# Side-chain changes in a minibinder against ferrous iron transport protein A

The target was ferrous iron transport protein A from Gammaproteobacteria.

Target sequence: MPAAVSLNQLPKGAWAVVRRLAGGSELASRLAGLGLVVGARLVVLQNAGHGPMLVNVRDTRIALGRGEATKVLVEEAAP

Starting binder sequence: MNEDELSEEELKIIEKMFDILEEELEKEDFEEQKKNVKERIIEFLKSDPGLSYELEEKDDSFSILFPLSKDEIAKLIFSKEYDLSLIAVLKR

The predicted pose of the binder on its target:
Amino acid sequence: MPAAVSLNQLPKGAWAVVRRLAGGSELASRLAGLGLVVGARLVVLQNAGHGPMLVNVRDTRIALGRGEATKVLVEEAAP
Amino acid sequence: MNEDELSEEELKIIEKMFDILEEELEKEDFEEQKKNVKERIIEFLKSDPGLSYELEEKDDSFSILFPLSKDEIAKLIFSKEYDLSLIAVLKR
Repeated sequence: MPAAVSLNQLPKGAWAVVRRLAGGSELASRLAGLGLVVGARLVVLQNAGHGPMLVNVRDTRIALGRGEATKVLVEEAAP
Repeated sequence: MNEDELSEEELKIIEKMFDILEEELEKEDFEEQKKNVKERIIEFLKSDPGLSYELEEKDDSFSILFPLSKDEIAKLIFSKEYDLSLIAVLKR
């Protein structure tokens, strides 16, 4: 099984599957309400290396601070 | 340009909001953080794009719903657990 990496490491255009949410229960609960749960597929829409990351999960675009993005552990996936 | 991407104008709005969040999260007092983030975000919304907004405030969090563009509405979420500073962009 490929090792999970932090979401903030993935470049624009990368597809990924969420493997673990490393933050506290509040973070996990809030992200779950937006569809960002273990097993969800996402695509990175923007990662300039600074500022917020933008991802798309289903019909929702979510901007995450870099601290939150490091707590979303993902496995890169094919489109 | 990809339809899933935000416009340059929309990105600048989101980036400014995250700049405010990051600056205030460096402070140690949660009540100061909450007050300042709320006030600075509302001031930004009122002064620059002339956007309306809806504020929902709870003891340990708040959220602000505002039109990001003609076709999209955004929700900023700030909570006591400082691991959560995010903006969800939804279609209208």

All structures and effects on binding described here were computed, not measured.

## 1. Position 11

Changing leucine 11 to valine, in the binder's first helix, left predicted binding about level with the starting design. Leucine had rested against target Gln46, whereas the shorter valine only grazed Gln46 and Leu54. Binder Glu15 gained a hydrogen bond to Gln46, possibly compensating. The starting design remained the running best.

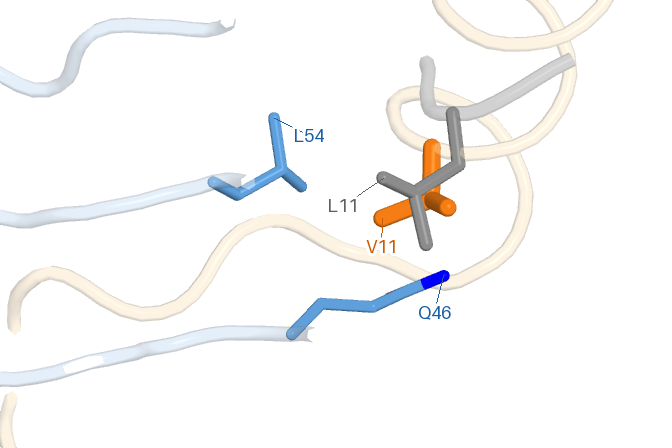
Leucine 11 to valine near target Gln46 and Leu54, with the old side chain gray, the new one orange and target residues blue. Each close-up shows one of several predicted models, with close polar atoms joined by dashes; the text follows the consensus of the predictions, so the two can differ.

## 2. Position 6

Leucine 6 to phenylalanine, in the binder's N-terminal loop, was neutral in the prediction. The ring kept leucine's contacts with target Leu54 and Arg61 and also reached Leu45. The site apparently accepted either hydrophobic residue without rewarding the extra bulk, and leucine stayed.

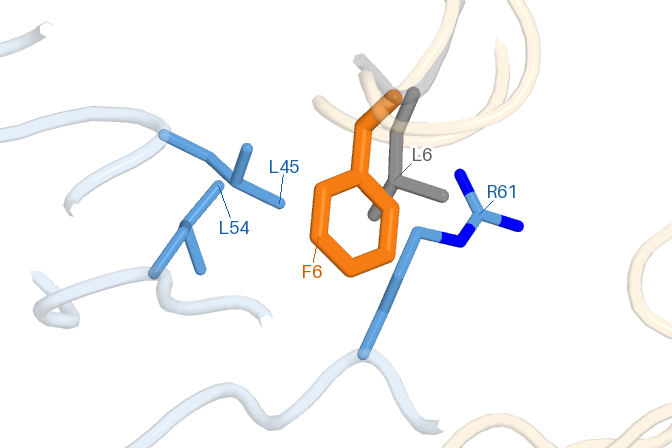
Leucine 6 to phenylalanine, with target Leu45, Leu54 and Arg61.

## 3. Position 5

Glutamate 5 to phenylalanine gave a poorer predicted binder. This loop glutamate had formed a salt bridge with target Lys12, which an uncharged ring cannot do. The variant could not be placed reliably on the target, so the lost charge pair was only a plausible cause. Glutamate was retained.

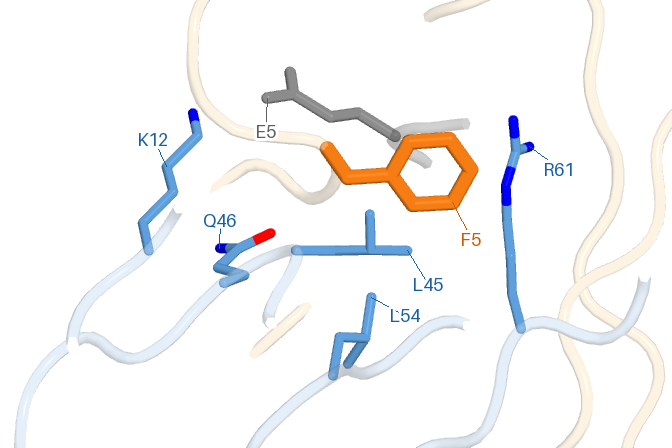
Glutamate 5 to phenylalanine, with target Lys12, Leu45, Gln46, Leu54 and Arg61.

## 4. Positions 4 and 84

Aspartate 4 to asparagine with leucine 84 to isoleucine made no clear predicted difference. Loop residue 4 traded a backbone hydrogen bond to target Arg61 for contact with Asn56. In the binder's fourth strand, residue 84 left target Leu27 and Arg30 and leaned on Glu68, keeping its backbone hydrogen bond there. Neither change was kept.

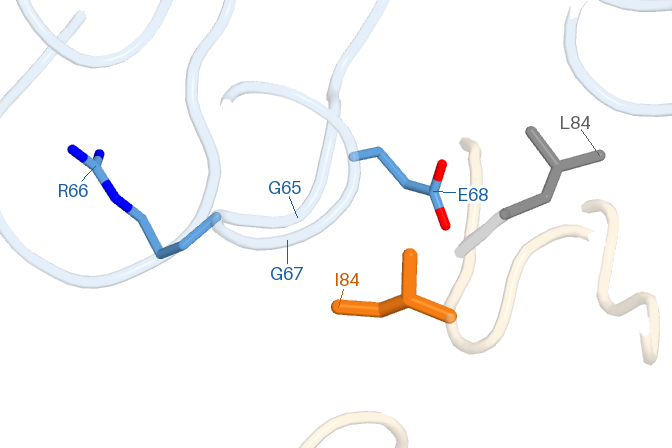
Leucine 84 to isoleucine near target Gly65, Arg66, Gly67 and Glu68, with the old binder laid onto the new pose.

## 5. Position 88

With alanine 88 to glutamine, in the fourth strand, the variant matched the running best in silico. Both side chains lay against target Leu34. The binder shifted, gaining contacts with target Gln46, Pro52 and Arg30 while loosening at Glu26 and Leu64, which may have balanced out. Alanine stayed.

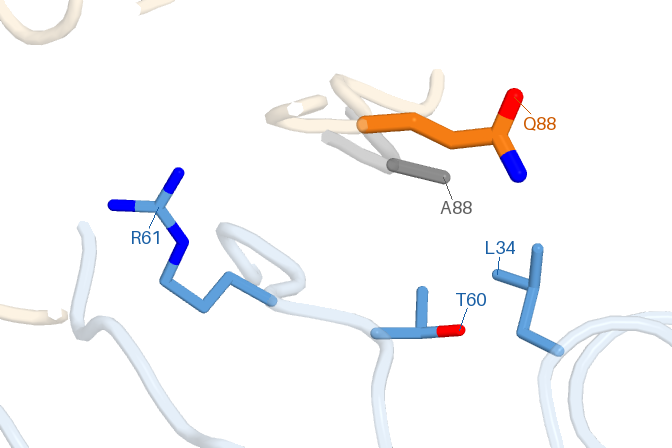
Alanine 88 to glutamine, with target Leu34, Thr60 and Arg61.

## 6. Positions 3, 4, 81 and 85

Glutamate 3 to proline, aspartate 4 to glycine, glutamate 81 to lysine and serine 85 to lysine together came out ahead in the prediction. In the fourth strand, Lys85 replaced serine's side-chain hydrogen bond to target Glu68 with a salt bridge and paired its backbone with Gly65. Loop residue 81 lost its contacts with target Glu26, including an unfavorable meeting of negative charges. Pro3 brushed target Val43, Leu45 and Asn56, and Gly4 kept the backbone bond to Arg61.

Better charge matching was a likely contributor, although no change was isolated. This variant became the running best.

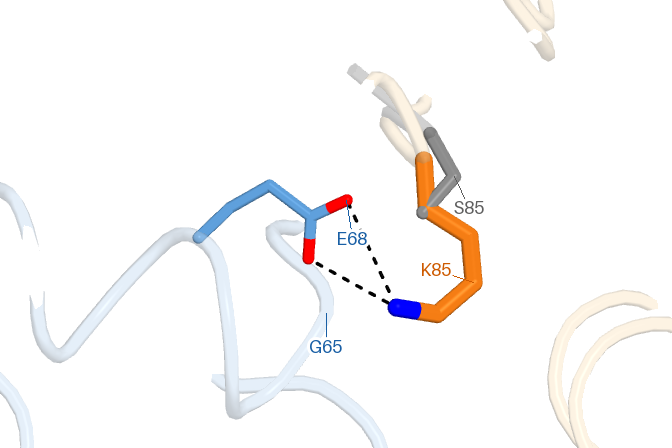
Serine 85 to lysine, with target Gly65 and Glu68.

## 7. Positions 14, 15, 72 and 77

Isoleucine 14 to phenylalanine, glutamate 15 to aspartate, glutamate 72 to aspartate and isoleucine 77 to valine produced a large predicted loss. Previously, in the first helix, Ile14 had skimmed target Pro52 and Ala63, and Glu15 had hydrogen-bonded to Gln46. In the third strand, Glu72 had paired with target Arg61, and Ile77 had touched Arg30. Shortened side chains may have fallen out of reach, but no dependable pose emerged to confirm this. The variant was discarded.

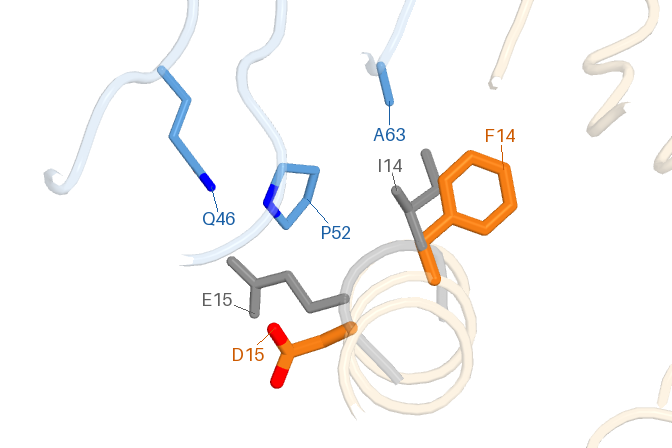
Glutamate 15 to aspartate and isoleucine 14 to phenylalanine near target Gln46, Pro52 and Ala63, with the variant laid onto the earlier design's pose.

## 8. Position 63

The predicted effect of serine 63 to glutamate was positive. Serine, in the binder's second strand, had made no lasting target contact, while the longer, negatively charged glutamate formed a salt bridge with target Arg30. Binder Leu86 also settled against target Leu27 and Leu31, although binder Leu90 left Thr60. The new charge pair probably drove the gain, and the change was carried forward.

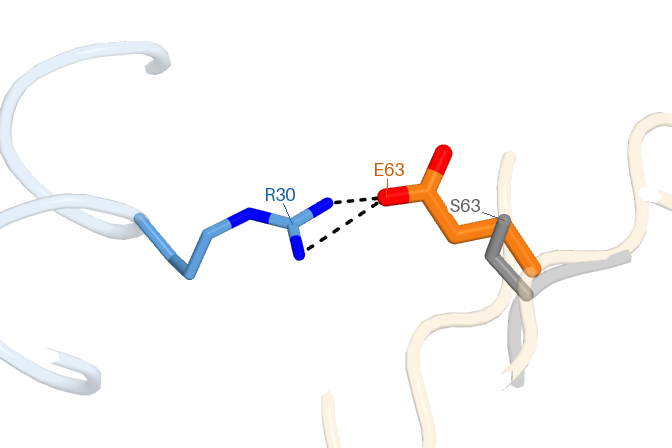
Serine 63 to glutamate, with target Arg30.

## 9. Positions 6 and 82

Leucine 6 to tryptophan with tyrosine 82 to arginine underperformed by a wide margin in silico. Trp6 kept target Leu54 and Arg61 and added Ala63. Loop residue 82 gave up its packing against target Glu26 and only grazed Glu68 and Lys71, while binder Leu86 lost Leu27 and Leu31. Looser packing on this target helix may have mattered, but either change could have been responsible. Both were dropped.

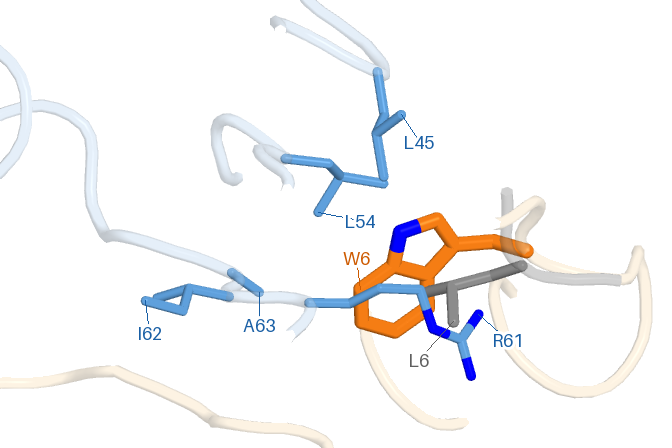
Leucine 6 to tryptophan, with target Leu45, Leu54, Arg61, Ile62 and Ala63.

## 10. Positions 4, 15, 84 and 88

Glycine 4 to tyrosine, glutamate 15 to tyrosine, leucine 84 to tryptophan and alanine 88 to arginine gave a much poorer predicted binder. Each larger residue found new target partners: Leu45 and Asn56 for Tyr4, Pro52 for Tyr15, Glu68 in place of Glu26 for Trp84, and Thr60 for Arg88. However, binder Lys85 lost its backbone pairing with target Gly65 and its packing against Glu68. The combined bulk may have unseated the fourth strand, and none of the changes was kept.

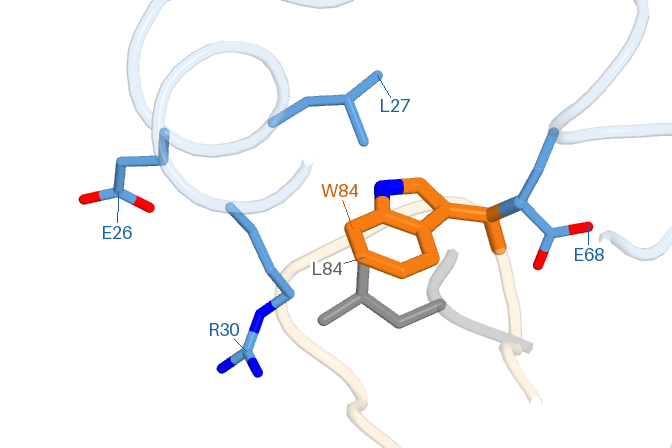
Leucine 84 to tryptophan, with target Glu26, Leu27, Arg30 and Glu68.

## 11. Positions 77 and 86

Isoleucine 77 to tryptophan with leucine 86 to valine left the prediction essentially unchanged. In the fourth strand, the smaller Val86 kept target Leu64 but lost Leu27 and Leu31. Trp77 lay against target Arg30 and Leu34, where isoleucine had only brushed Arg30, perhaps offsetting that loss. The running best stood.

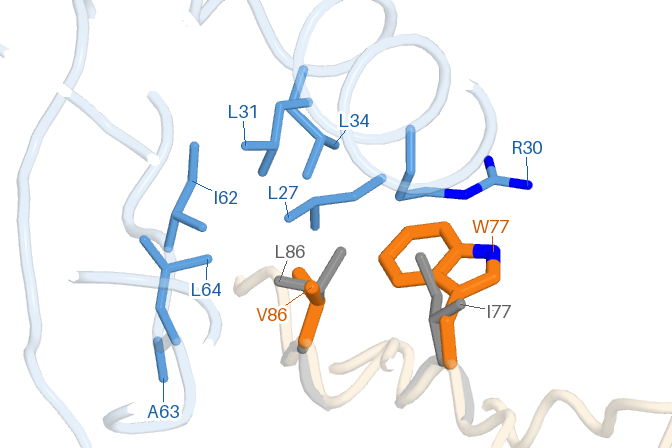
Leucine 86 to valine and isoleucine 77 to tryptophan, with target Leu27, Arg30, Leu31, Leu34, Ile62, Ala63 and Leu64.

## 12. Position 2

Asparagine 2 to leucine outperformed the running best in silico. The polar asparagine had held no stable contact, whereas leucine nestled against target Lys12, Gly13 and Leu45. Binder Pro3 gained contact with target Trp15, and binder Leu90 returned to Thr60. A hydrophobic anchor appeared to secure the N-terminal loop, and the change was adopted.

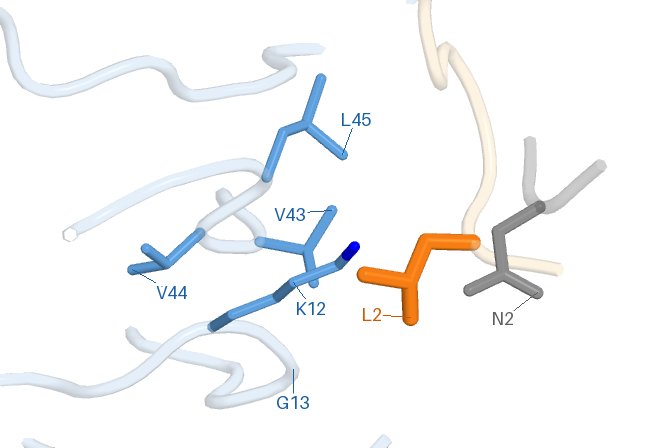
Asparagine 2 to leucine, with target Lys12, Gly13, Val43, Val44 and Leu45.

## 13. Positions 72 and 91

Glutamate 72 to asparagine with lysine 91 to proline yielded a predicted gain. Residue 72 exchanged its salt bridge with target Arg61 for a hydrogen bond. At the end of the fourth strand, Pro91 skimmed Arg61 as lysine had, and also target Asp59. Removing a positive charge near Arg61 may have helped, but the contacts offered no clear explanation. Both changes entered the running best.

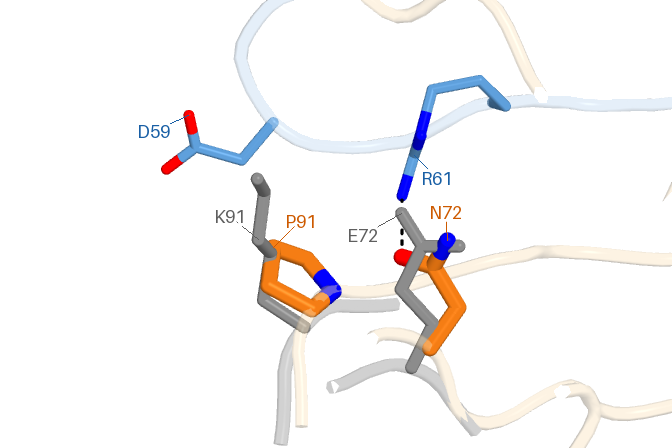
Glutamate 72 to asparagine and lysine 91 to proline, with target Asp59 and Arg61.

## 14. Positions 6 and 84

Leucine 6 to aspartate with leucine 84 to lysine came out far behind in the prediction. Asp6 lost target Leu54 and Arg61, and Lys84 left Glu26, Leu27 and Arg30 for a faint contact with Glu68. The binder shifted, and its Leu2 anchor detached. Charged groups probably suited these packing sites poorly, though their separate effects were unresolved. Both leucines stayed.

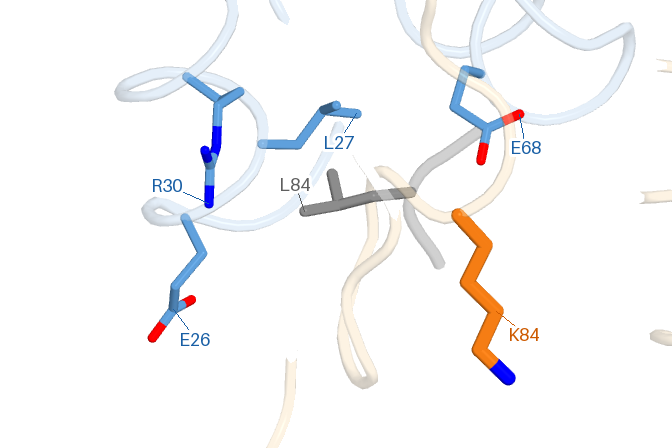
Leucine 84 to lysine, with target Glu26, Leu27, Arg30 and Glu68.

## 15. Positions 5 and 63

For glutamate 5 to aspartate with glutamate 63 to tyrosine, the predicted effect was negative. Asp5 kept the charge but lost the salt bridge to target Lys12, suggesting that length mattered too. Tyr63 hydrogen-bonded to target Arg30 and lay against it, but could not supply glutamate's charge pairing. Both glutamates were retained.

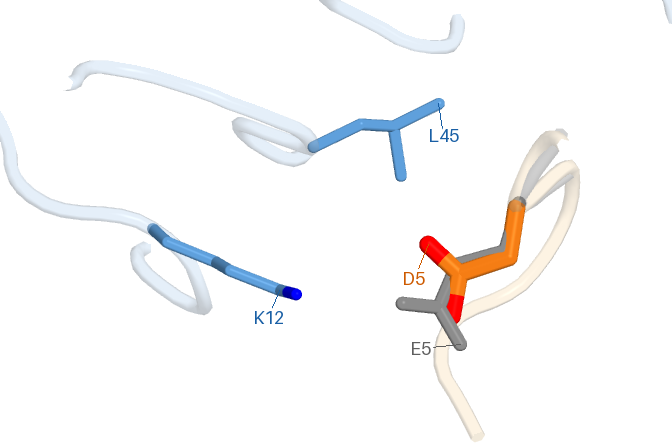
Glutamate 5 to aspartate, with target Lys12 and Leu45.

## 16. Positions 4 and 86

Glycine 4 to alanine with leucine 86 to alanine caused a large predicted loss. Ala4 kept the backbone bond to target Arg61, although binder Leu2 and Pro3 rearranged. Ala86 made only glancing contacts where leucine had fitted against target Leu27, Leu31 and Leu64. Underfilling this hydrophobic patch was the likelier cause, though it was not isolated. Neither change was kept.

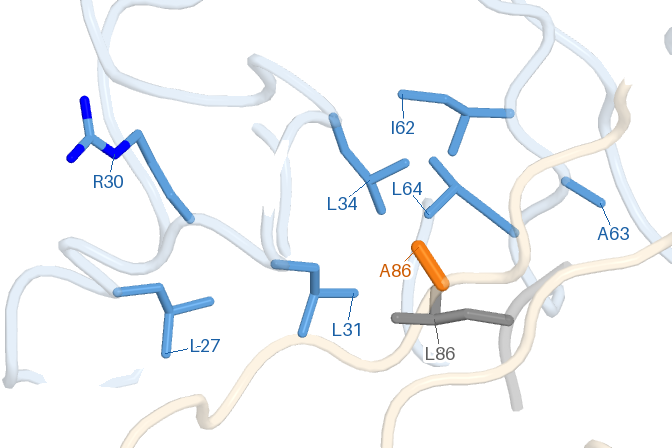
Leucine 86 to alanine, with target Leu27, Arg30, Leu31, Leu34, Ile62, Ala63 and Leu64.

## Final design and target preferences

Variant 13 was the best overall and a far better predicted binder than the starting design. It carried Leu2, Pro3, Gly4, Glu63, Asn72, Lys81, Lys85 and Pro91 as its changes.

Final binder sequence: MLPGELSEEELKIIEKMFDILEEELEKEDFEEQKKNVKERIIEFLKSDPGLSYELEEKDDSFEILFPLSKDNIAKLIFSKKYDLKLIAVLPR

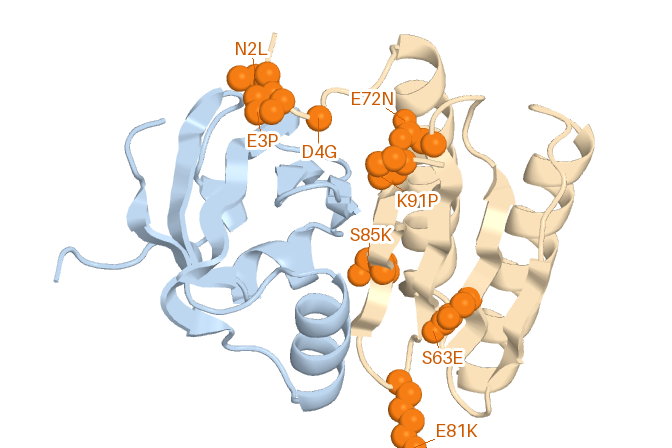
The whole final complex, with the target pale blue, the binder pale orange and side chains that differ from the start as orange spheres.

The predictions favored a fourth strand paired through the backbones of binder Lys85, Ile87 and Val89 with target Gly65, Ala63 and Arg61. Along it, they favored leucine-sized hydrophobic residues at 84 and 86, facing the target's Leu27 helix, and Ala88 sufficed against target Leu34. Further hydrophobic support came from binder Leu2 at target Leu45, binder Leu6 at target Leu54, and binder Phe18, never varied, at target Pro52 and Leu64.

They also favored long, complementary charges: binder Glu5 for target Lys12, binder Glu63 for target Arg30, and binder Lys85 for target Glu68, with no acid beside target Glu26. The modelled losses argued against replacing Glu5 and, less certainly because changes were combined, against charges at 6 and 84, alanine at 86, or several bulky additions at once.